# Side-chain swaps in a nanobody against a MarR regulator

The surface this nanobody covers is a stretch of helices and a connecting loop, mixing nonpolar and charged side chains. It belongs to the target, a MarR-family transcriptional regulator from Hyphomicrobiales.

Target sequence: MTVDTKPGPRRRDAPATEMPDKEGIVGYKLRRAQLVVFHDFLQTFARMKIRPAEFSVLSMIARTPGLKQTEIAEALGIKRANFVALMDGLEARGLADRRKGGADRRSHALHLTPEGERFVRKMVAVWHEHEDRMVDRLGGPQERDRLIELLDRLLAGQEAAKED

Starting nanobody: QVQLQESGGGLVQPGGSLRLSCAASGGTFGDILESWVRQAPGEGREWVSSILIAKGKTFYADSVKGRFTIARDNVKNTLYLLMDSLKSDDTAVYYCAKISKSYDFVLSTHWGQGTQVTVSS

In silico complex, binder last:
């Protein structure tokens, strides 16, 4: 019988200077997947009627009640003037204030109001809904865990630690 | 996944000292803040102290300023809270937390299991 097997012509017909098909390229897939995931998150976040920076600030206040305004701004990398305006908006919406605690600490310390606490709980629930949709699209928690493992290897790729 | 385990709690007399440790293993870097938060029975959580990872800057609640010191050992990947001049009001379960950014503006938190500190005569 013939030794003339039919190798896949795709690899042998392409000039050496052509890039591989993009559907098999890790960087292309990562970029496209990120856009899909982030689009779903942004749509979910828009339904909450809150700006991204406001979400970060409320989340930080919830996790560190009593942390001062300047400290939160520094931790989140928000310029002072922008942070002041953002906090004025959150106070106007009744979500956070500076008056919880003792008078000394109250001048600059930030706390959620009861309405702010409810809002943050809703934000967390909505975030979990987004994450659950992504996990479901991957085929379940085991597939999510496998993907994370692979991504962690890639993120550590320049370090010798991955080869220990 | 990051795993956080506190240790160093216990029973101590007023005026005494304790050092809490929070050992971290696994996980990725990119953290914003590492914190100590405490919860007394029947109370909500109360923030105690934090360290800003990028700059090493430390922050303290007014109730503990001057008595508590937060520190990080990057080699051991361990967060410490040195507690001096302890008062009965410091009695609580102490949790460590790692606060990270998951997207540009979304924060996630990993919590430890907690360690009990009891200040009583």

Residues are numbered sequentially along each chain, not by an antibody scheme, and CDR1 to CDR3 are the binder's variable loops. All structures and binding changes here are computed, with nothing measured at the bench.

## Tyr103→Trp, Phe105→Gly and Ser108→Thr

These swaps leave the binder's predicted hold on the target looser than at the start. In CDR3, Tyr103 and Phe105 originally lie against the target's aromatic Phe38 and Phe41. The mutant cannot be placed reliably, so disturbed ring packing is only a guess, and no single swap takes the blame.

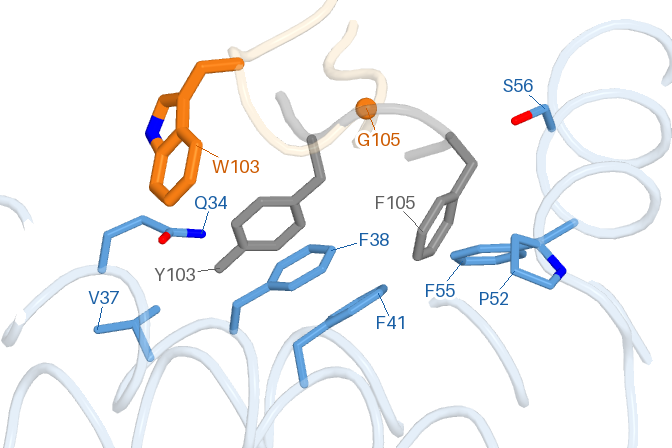
Tyr103→Trp and Phe105→Gly laid onto the earlier pose near target Phe38 and Phe41, with old side chains gray, new ones orange and target residues blue. In every panel, a dashed line is a polar contact in that particular model; a bond that most other predictions lack is treated as absent in the text.

## Phe105→Arg

Consider Phe105→Arg alone. Relative to the starting design, predicted affinity is lowered. Phenylalanine touches target Phe38, Phe41 and Pro52, a nonpolar patch that probably suits a charge poorly, although the mutant has no dependable pose to confirm this.

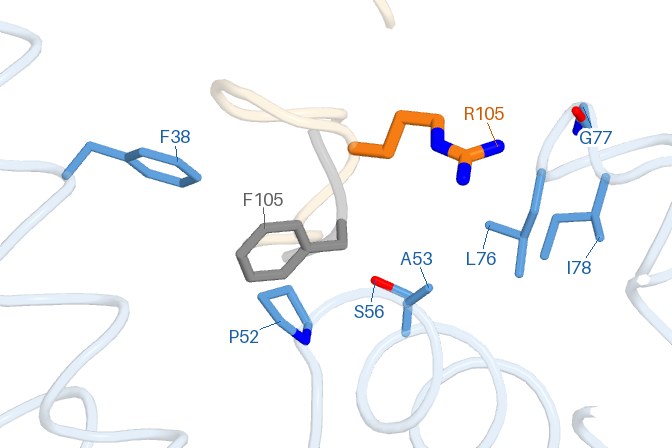
Phe105→Arg near target Phe38, Pro52 and Ser56.

## Ser50→Tyr, Phe59→Arg and Ile99→Gln

With these swaps, modelled affinity decreases from the start. The binder's Phe59 originally rests on target Leu67 and Glu71, and its Ile99 on target Met60. Polar replacements may sacrifice that packing, but the new contacts are uncertain.

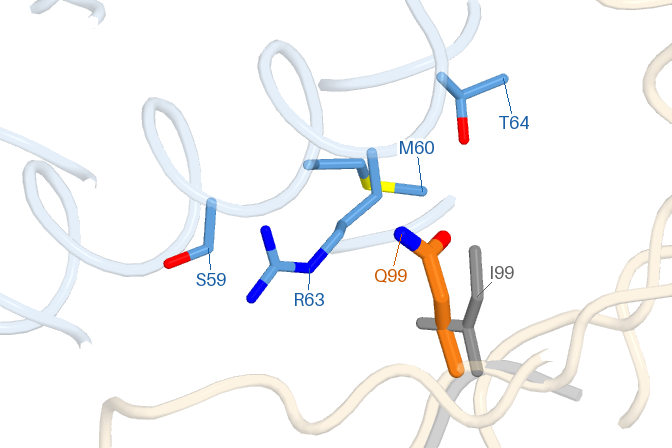
Ile99→Gln near target Met60 and Arg63.

## Leu52→Ile

Leu52→Ile is expected to leave the complex about as strong as before. Either isomer at this CDR2 position meets target Glu74 and Ala75, suggesting that branching matters little here. The swap is not kept.

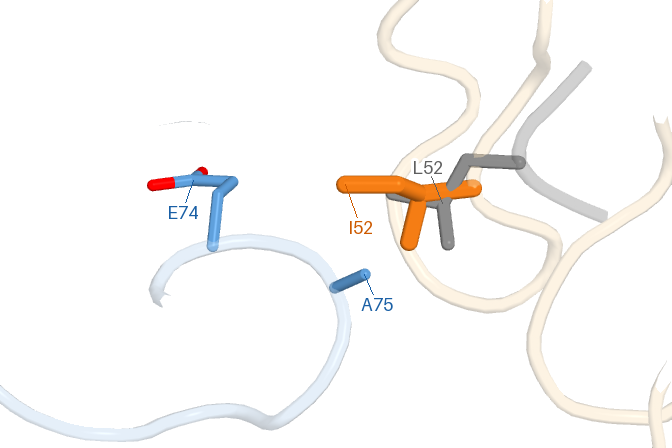
Leu52→Ile beside target Glu74 and Ala75.

## Leu107→Val

Leu107→Val leaves the predicted hold roughly as it was. The CDR3 leucine touches target Ser59, Met60 and Leu76 and makes a backbone hydrogen bond to target Arg63. The shorter valine meets only target Ser56 and Ser59. The contacts do not explain why this costs so little, and leucine stays.

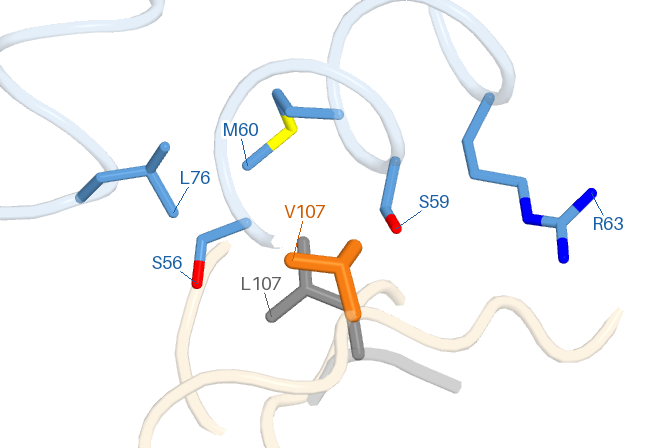
Leu107→Val near target Ser56, Ser59 and Met60.

## Leu52→Tyr and Leu107→Arg

Consider replacing both leucines. Against the starting design, still the best design so far, computed affinity is greatly lowered. No trustworthy pose emerges. Arginine may fit badly beside the target's nonpolar Met60 and positive Arg63, but the bulkier tyrosine could also contribute.

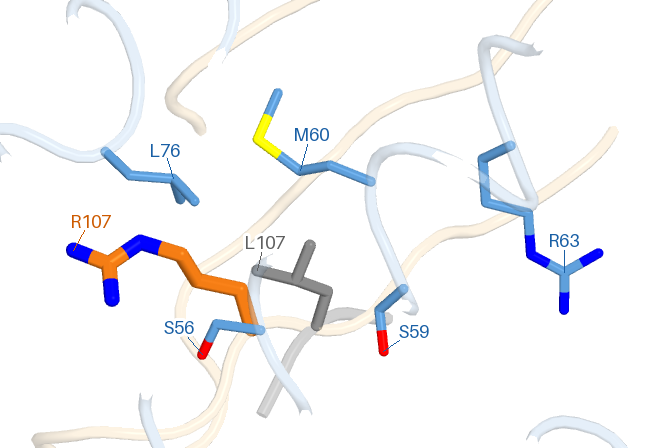
Leu107→Arg near target Met60, Arg63 and Leu76.

## Leu33→Met, Ser35→Arg and Thr109→Asp

In this mutant, predicted affinity increases greatly over the start. In CDR3, Asp109 makes a salt bridge with target Arg63, where threonine offers a hydrogen bond. In CDR1, Ser35 only grazes target Thr64, whereas the longer Arg35 hydrogen-bonds to the backbone of target Arg63, despite their like charges. The flexible Met33 keeps leucine's contact with target Met60 and trades target Ala75 for Thr64.

The pose shifts, and the binder's Ser50 gains a hydrogen bond to target Thr64. Better anchoring where this helix meets the loop plausibly explains the gain, though the swaps cannot be credited separately. All three carry forward.

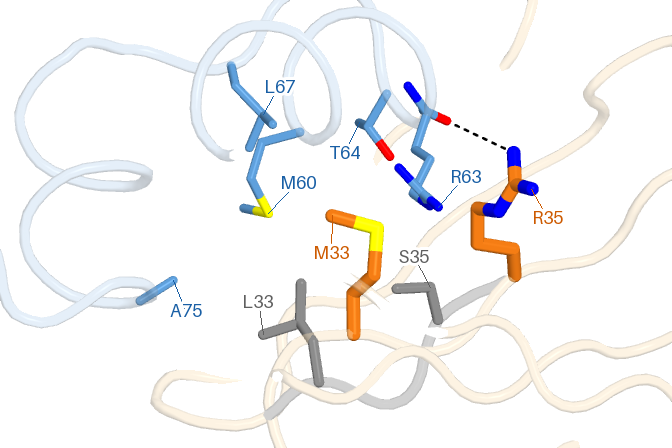
Leu33→Met and Ser35→Arg near target Met60, Arg63 and Thr64.

## Leu52→Tyr, Tyr103→Phe and Phe105→Tyr

These swaps are expected to weaken the complex relative to the new best design. Binder position 52 moves from target Leu67 and Glu71 to Ala75, while position 103 stays on target Phe38. Tyr105 keeps target Pro52 and adds Phe41 and a backbone hydrogen bond to Ser56. Added contacts thus need not mean a better design, and the cause remains unclear.

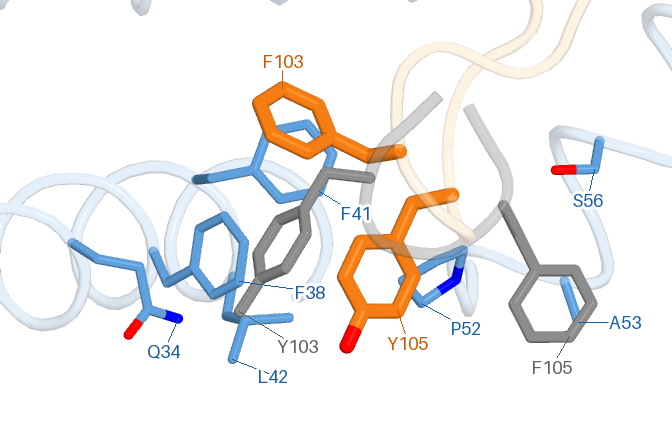
Phe105→Tyr and Tyr103→Phe near target Phe38, Phe41 and Pro52.

## Arg35→Gln, Lys101→Tyr and Asp109→Trp

This combination leaves the modelled hold far looser than in the best design so far. It replaces the binder's Arg35 and Asp109, both partners of target Arg63, and its Lys101, which hydrogen-bonds to the backbone of target Leu76. Losing these polar links is a likely cause, though the mutant's placement is unresolved.

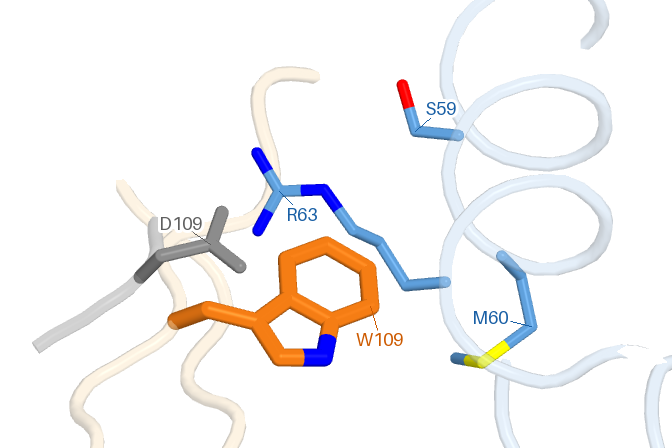
Asp109→Trp near target Ser59, Met60 and Arg63.

## Thr28→Asn and Asp104→Glu

Consider this pair of swaps. Relative to the best design so far, predicted affinity is raised. In CDR1, Thr28 brushes target Glu159 and Glu163, while asparagine finds no lasting partner. In CDR3, either acid at position 104 lies against target Phe41. These contacts do not account for the gain, but both swaps carry forward.

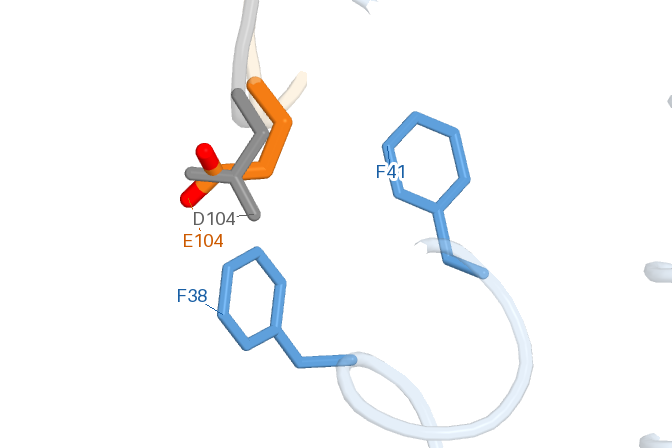
Asp104→Glu beside target Phe38 and Phe41.

## Ile32→Phe, Arg35→Ser and Phe105→Val

With these swaps, computed affinity decreases from the best design so far. Binder position 32 leaves target Met60 for Ala75, Ser35 loses arginine's bond to target Arg63, and Val105 loses the backbone hydrogen bond to target Ser56. The pose shifts, and the binder's Met33 and Ser50 lose target Thr64. Any of these losses could matter.

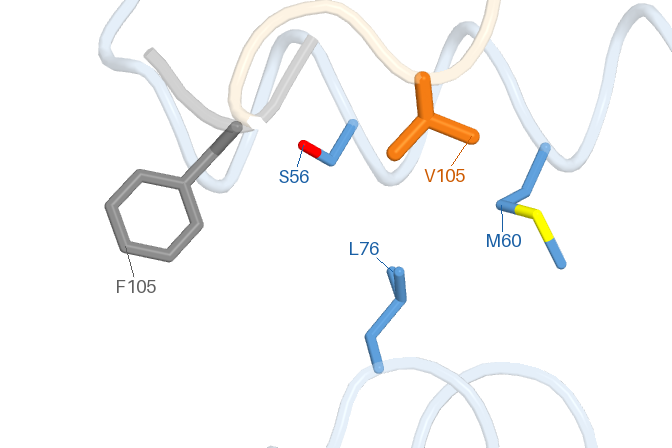
Phe105→Val near target Ser56, Met60 and Leu76, with the old binder laid onto the new pose.

## Ala54→Ser

Note that Ala54→Ser is expected to leave the complex's strength essentially unchanged. Both small side chains at this CDR2 position scarcely reach target Glu74, so the added hydroxyl apparently has little to do. Alanine stays.

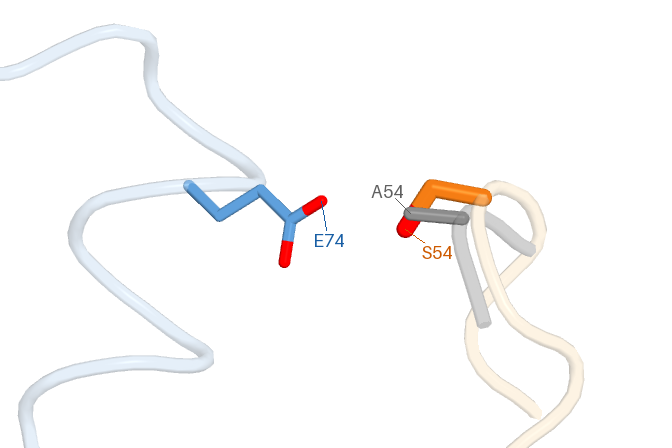
Ala54→Ser beside target Glu74.

## Ser50→Tyr and Ile99→Glu

This pair leaves the predicted hold much looser than in the best design so far. The binder adopts a different pose, with Tyr50 meeting target Leu67 and Glu71 in place of serine's bond to target Thr64. Glu99 loses isoleucine's contact with target Arg63 and forms no salt bridge. Both mutants carrying Tyr50 fare poorly, hinting that a ring is too bulky here, but neither isolates it.

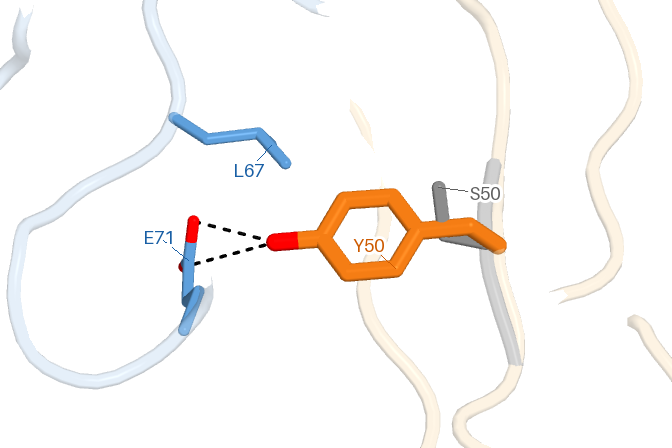
Ser50→Tyr near target Leu67 and Glu71, with the old binder laid onto the new pose.

## Ile32→Phe and Phe105→Val

Consider these swaps with the binder's Arg35 retained. Modelled affinity is lowered against the best design so far, so the decline does not require Arg35→Ser. Val105 trades target Ala53 for Pro52 and keeps its backbone bond to Ser56, while Phe32 leaves target Met60 for Leu76. The binder's Met33 and Ser50 again lose target Thor64, suggesting that the pair pulls the binder off a favorable pose.

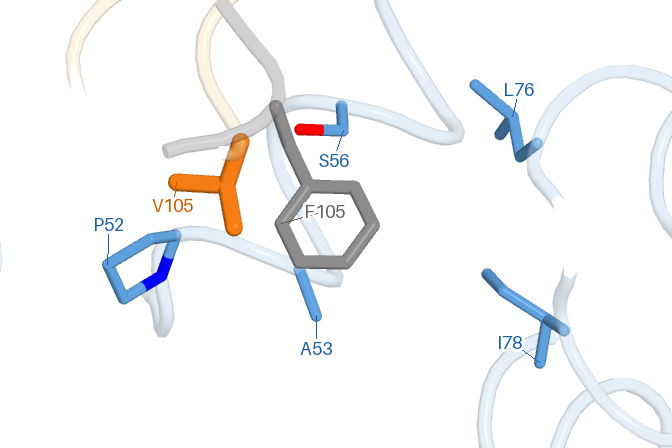
Phe105→Val near target Pro52, Ala53 and Ser56.

## Phe105→Gly

Phe105→Gly leaves the predicted hold tighter than in the best design so far, and is kept. Glycine gives up the ring's contact with target Ala53 but preserves the backbone hydrogen bond to target Ser56. The binder's Tyr103 gains target Gln34 and Val37, and its Val106 gains target Phe55, perhaps because a more flexible loop settles closer.

The earlier mutant with this glycine fares worse, but it also changes binder positions 103 and 108 and lacks the swaps kept since. The benefit may depend on that context.

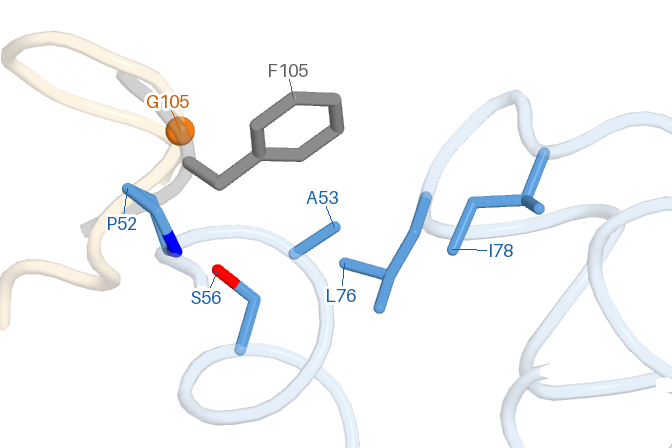
Phe105→Gly near target Pro52, Ala53 and Ser56.

## The resulting design

The best design overall carries Thr28→Asn, Leu33→Met, Ser35→Arg, Asp104→Glu, Phe105→Gly and Thr109→Asp. It is predicted to bind far better than the start, with a confidently modelled interface.

Final sequence: QVQLQESGGGLVQPGGSLRLSCAASGGNFGDIMERWVRQAPGEGREWVSSILIAKGKTFYADSVKGRFTIARDNVKNTLYLLMDSLKSDDTAVYYCAKISKSYEGVLSDHWGQGTQVTVSS

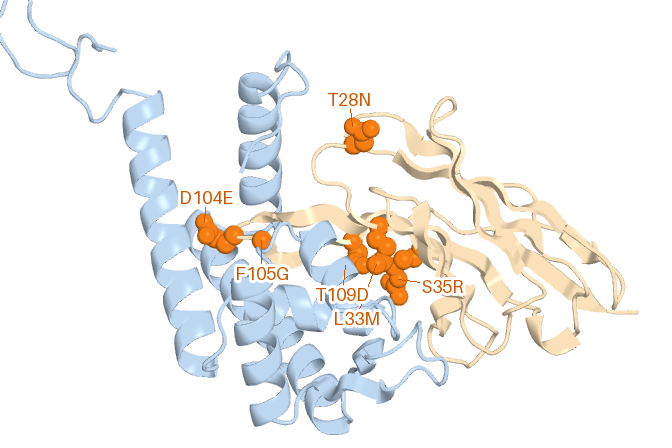
The whole final complex, with the target pale blue, the binder pale orange and side chains that differ from the start as orange spheres.

## What this target wants from a binder

The predictions favor polar anchoring around target Arg63 and Thr64, which the binder supplies through an acid at 109, a long hydrogen-bond donor at 35 and a small hydroxyl at 50. Beside these, its nonpolar Ile32, Met33 and Leu107 cover target Met60, while its Lys55 and Lys57 pair with target Glu74 and Glu71.

For the target's aromatic patch of Phe38, Phe41 and Phe55, the favored binder offers tyrosine at 103, glutamate at 104 and a compact nonpolar residue at 106. In this setting, position 105 does best with no side chain, bonding through its backbone alone.

The predictions disfavor arginine at binder position 105. On the weaker evidence of combined swaps, they also disfavor rings at 32, 50 and 52, polar residues at 99, a positive charge at 107 and removal of the partners of target Arg63.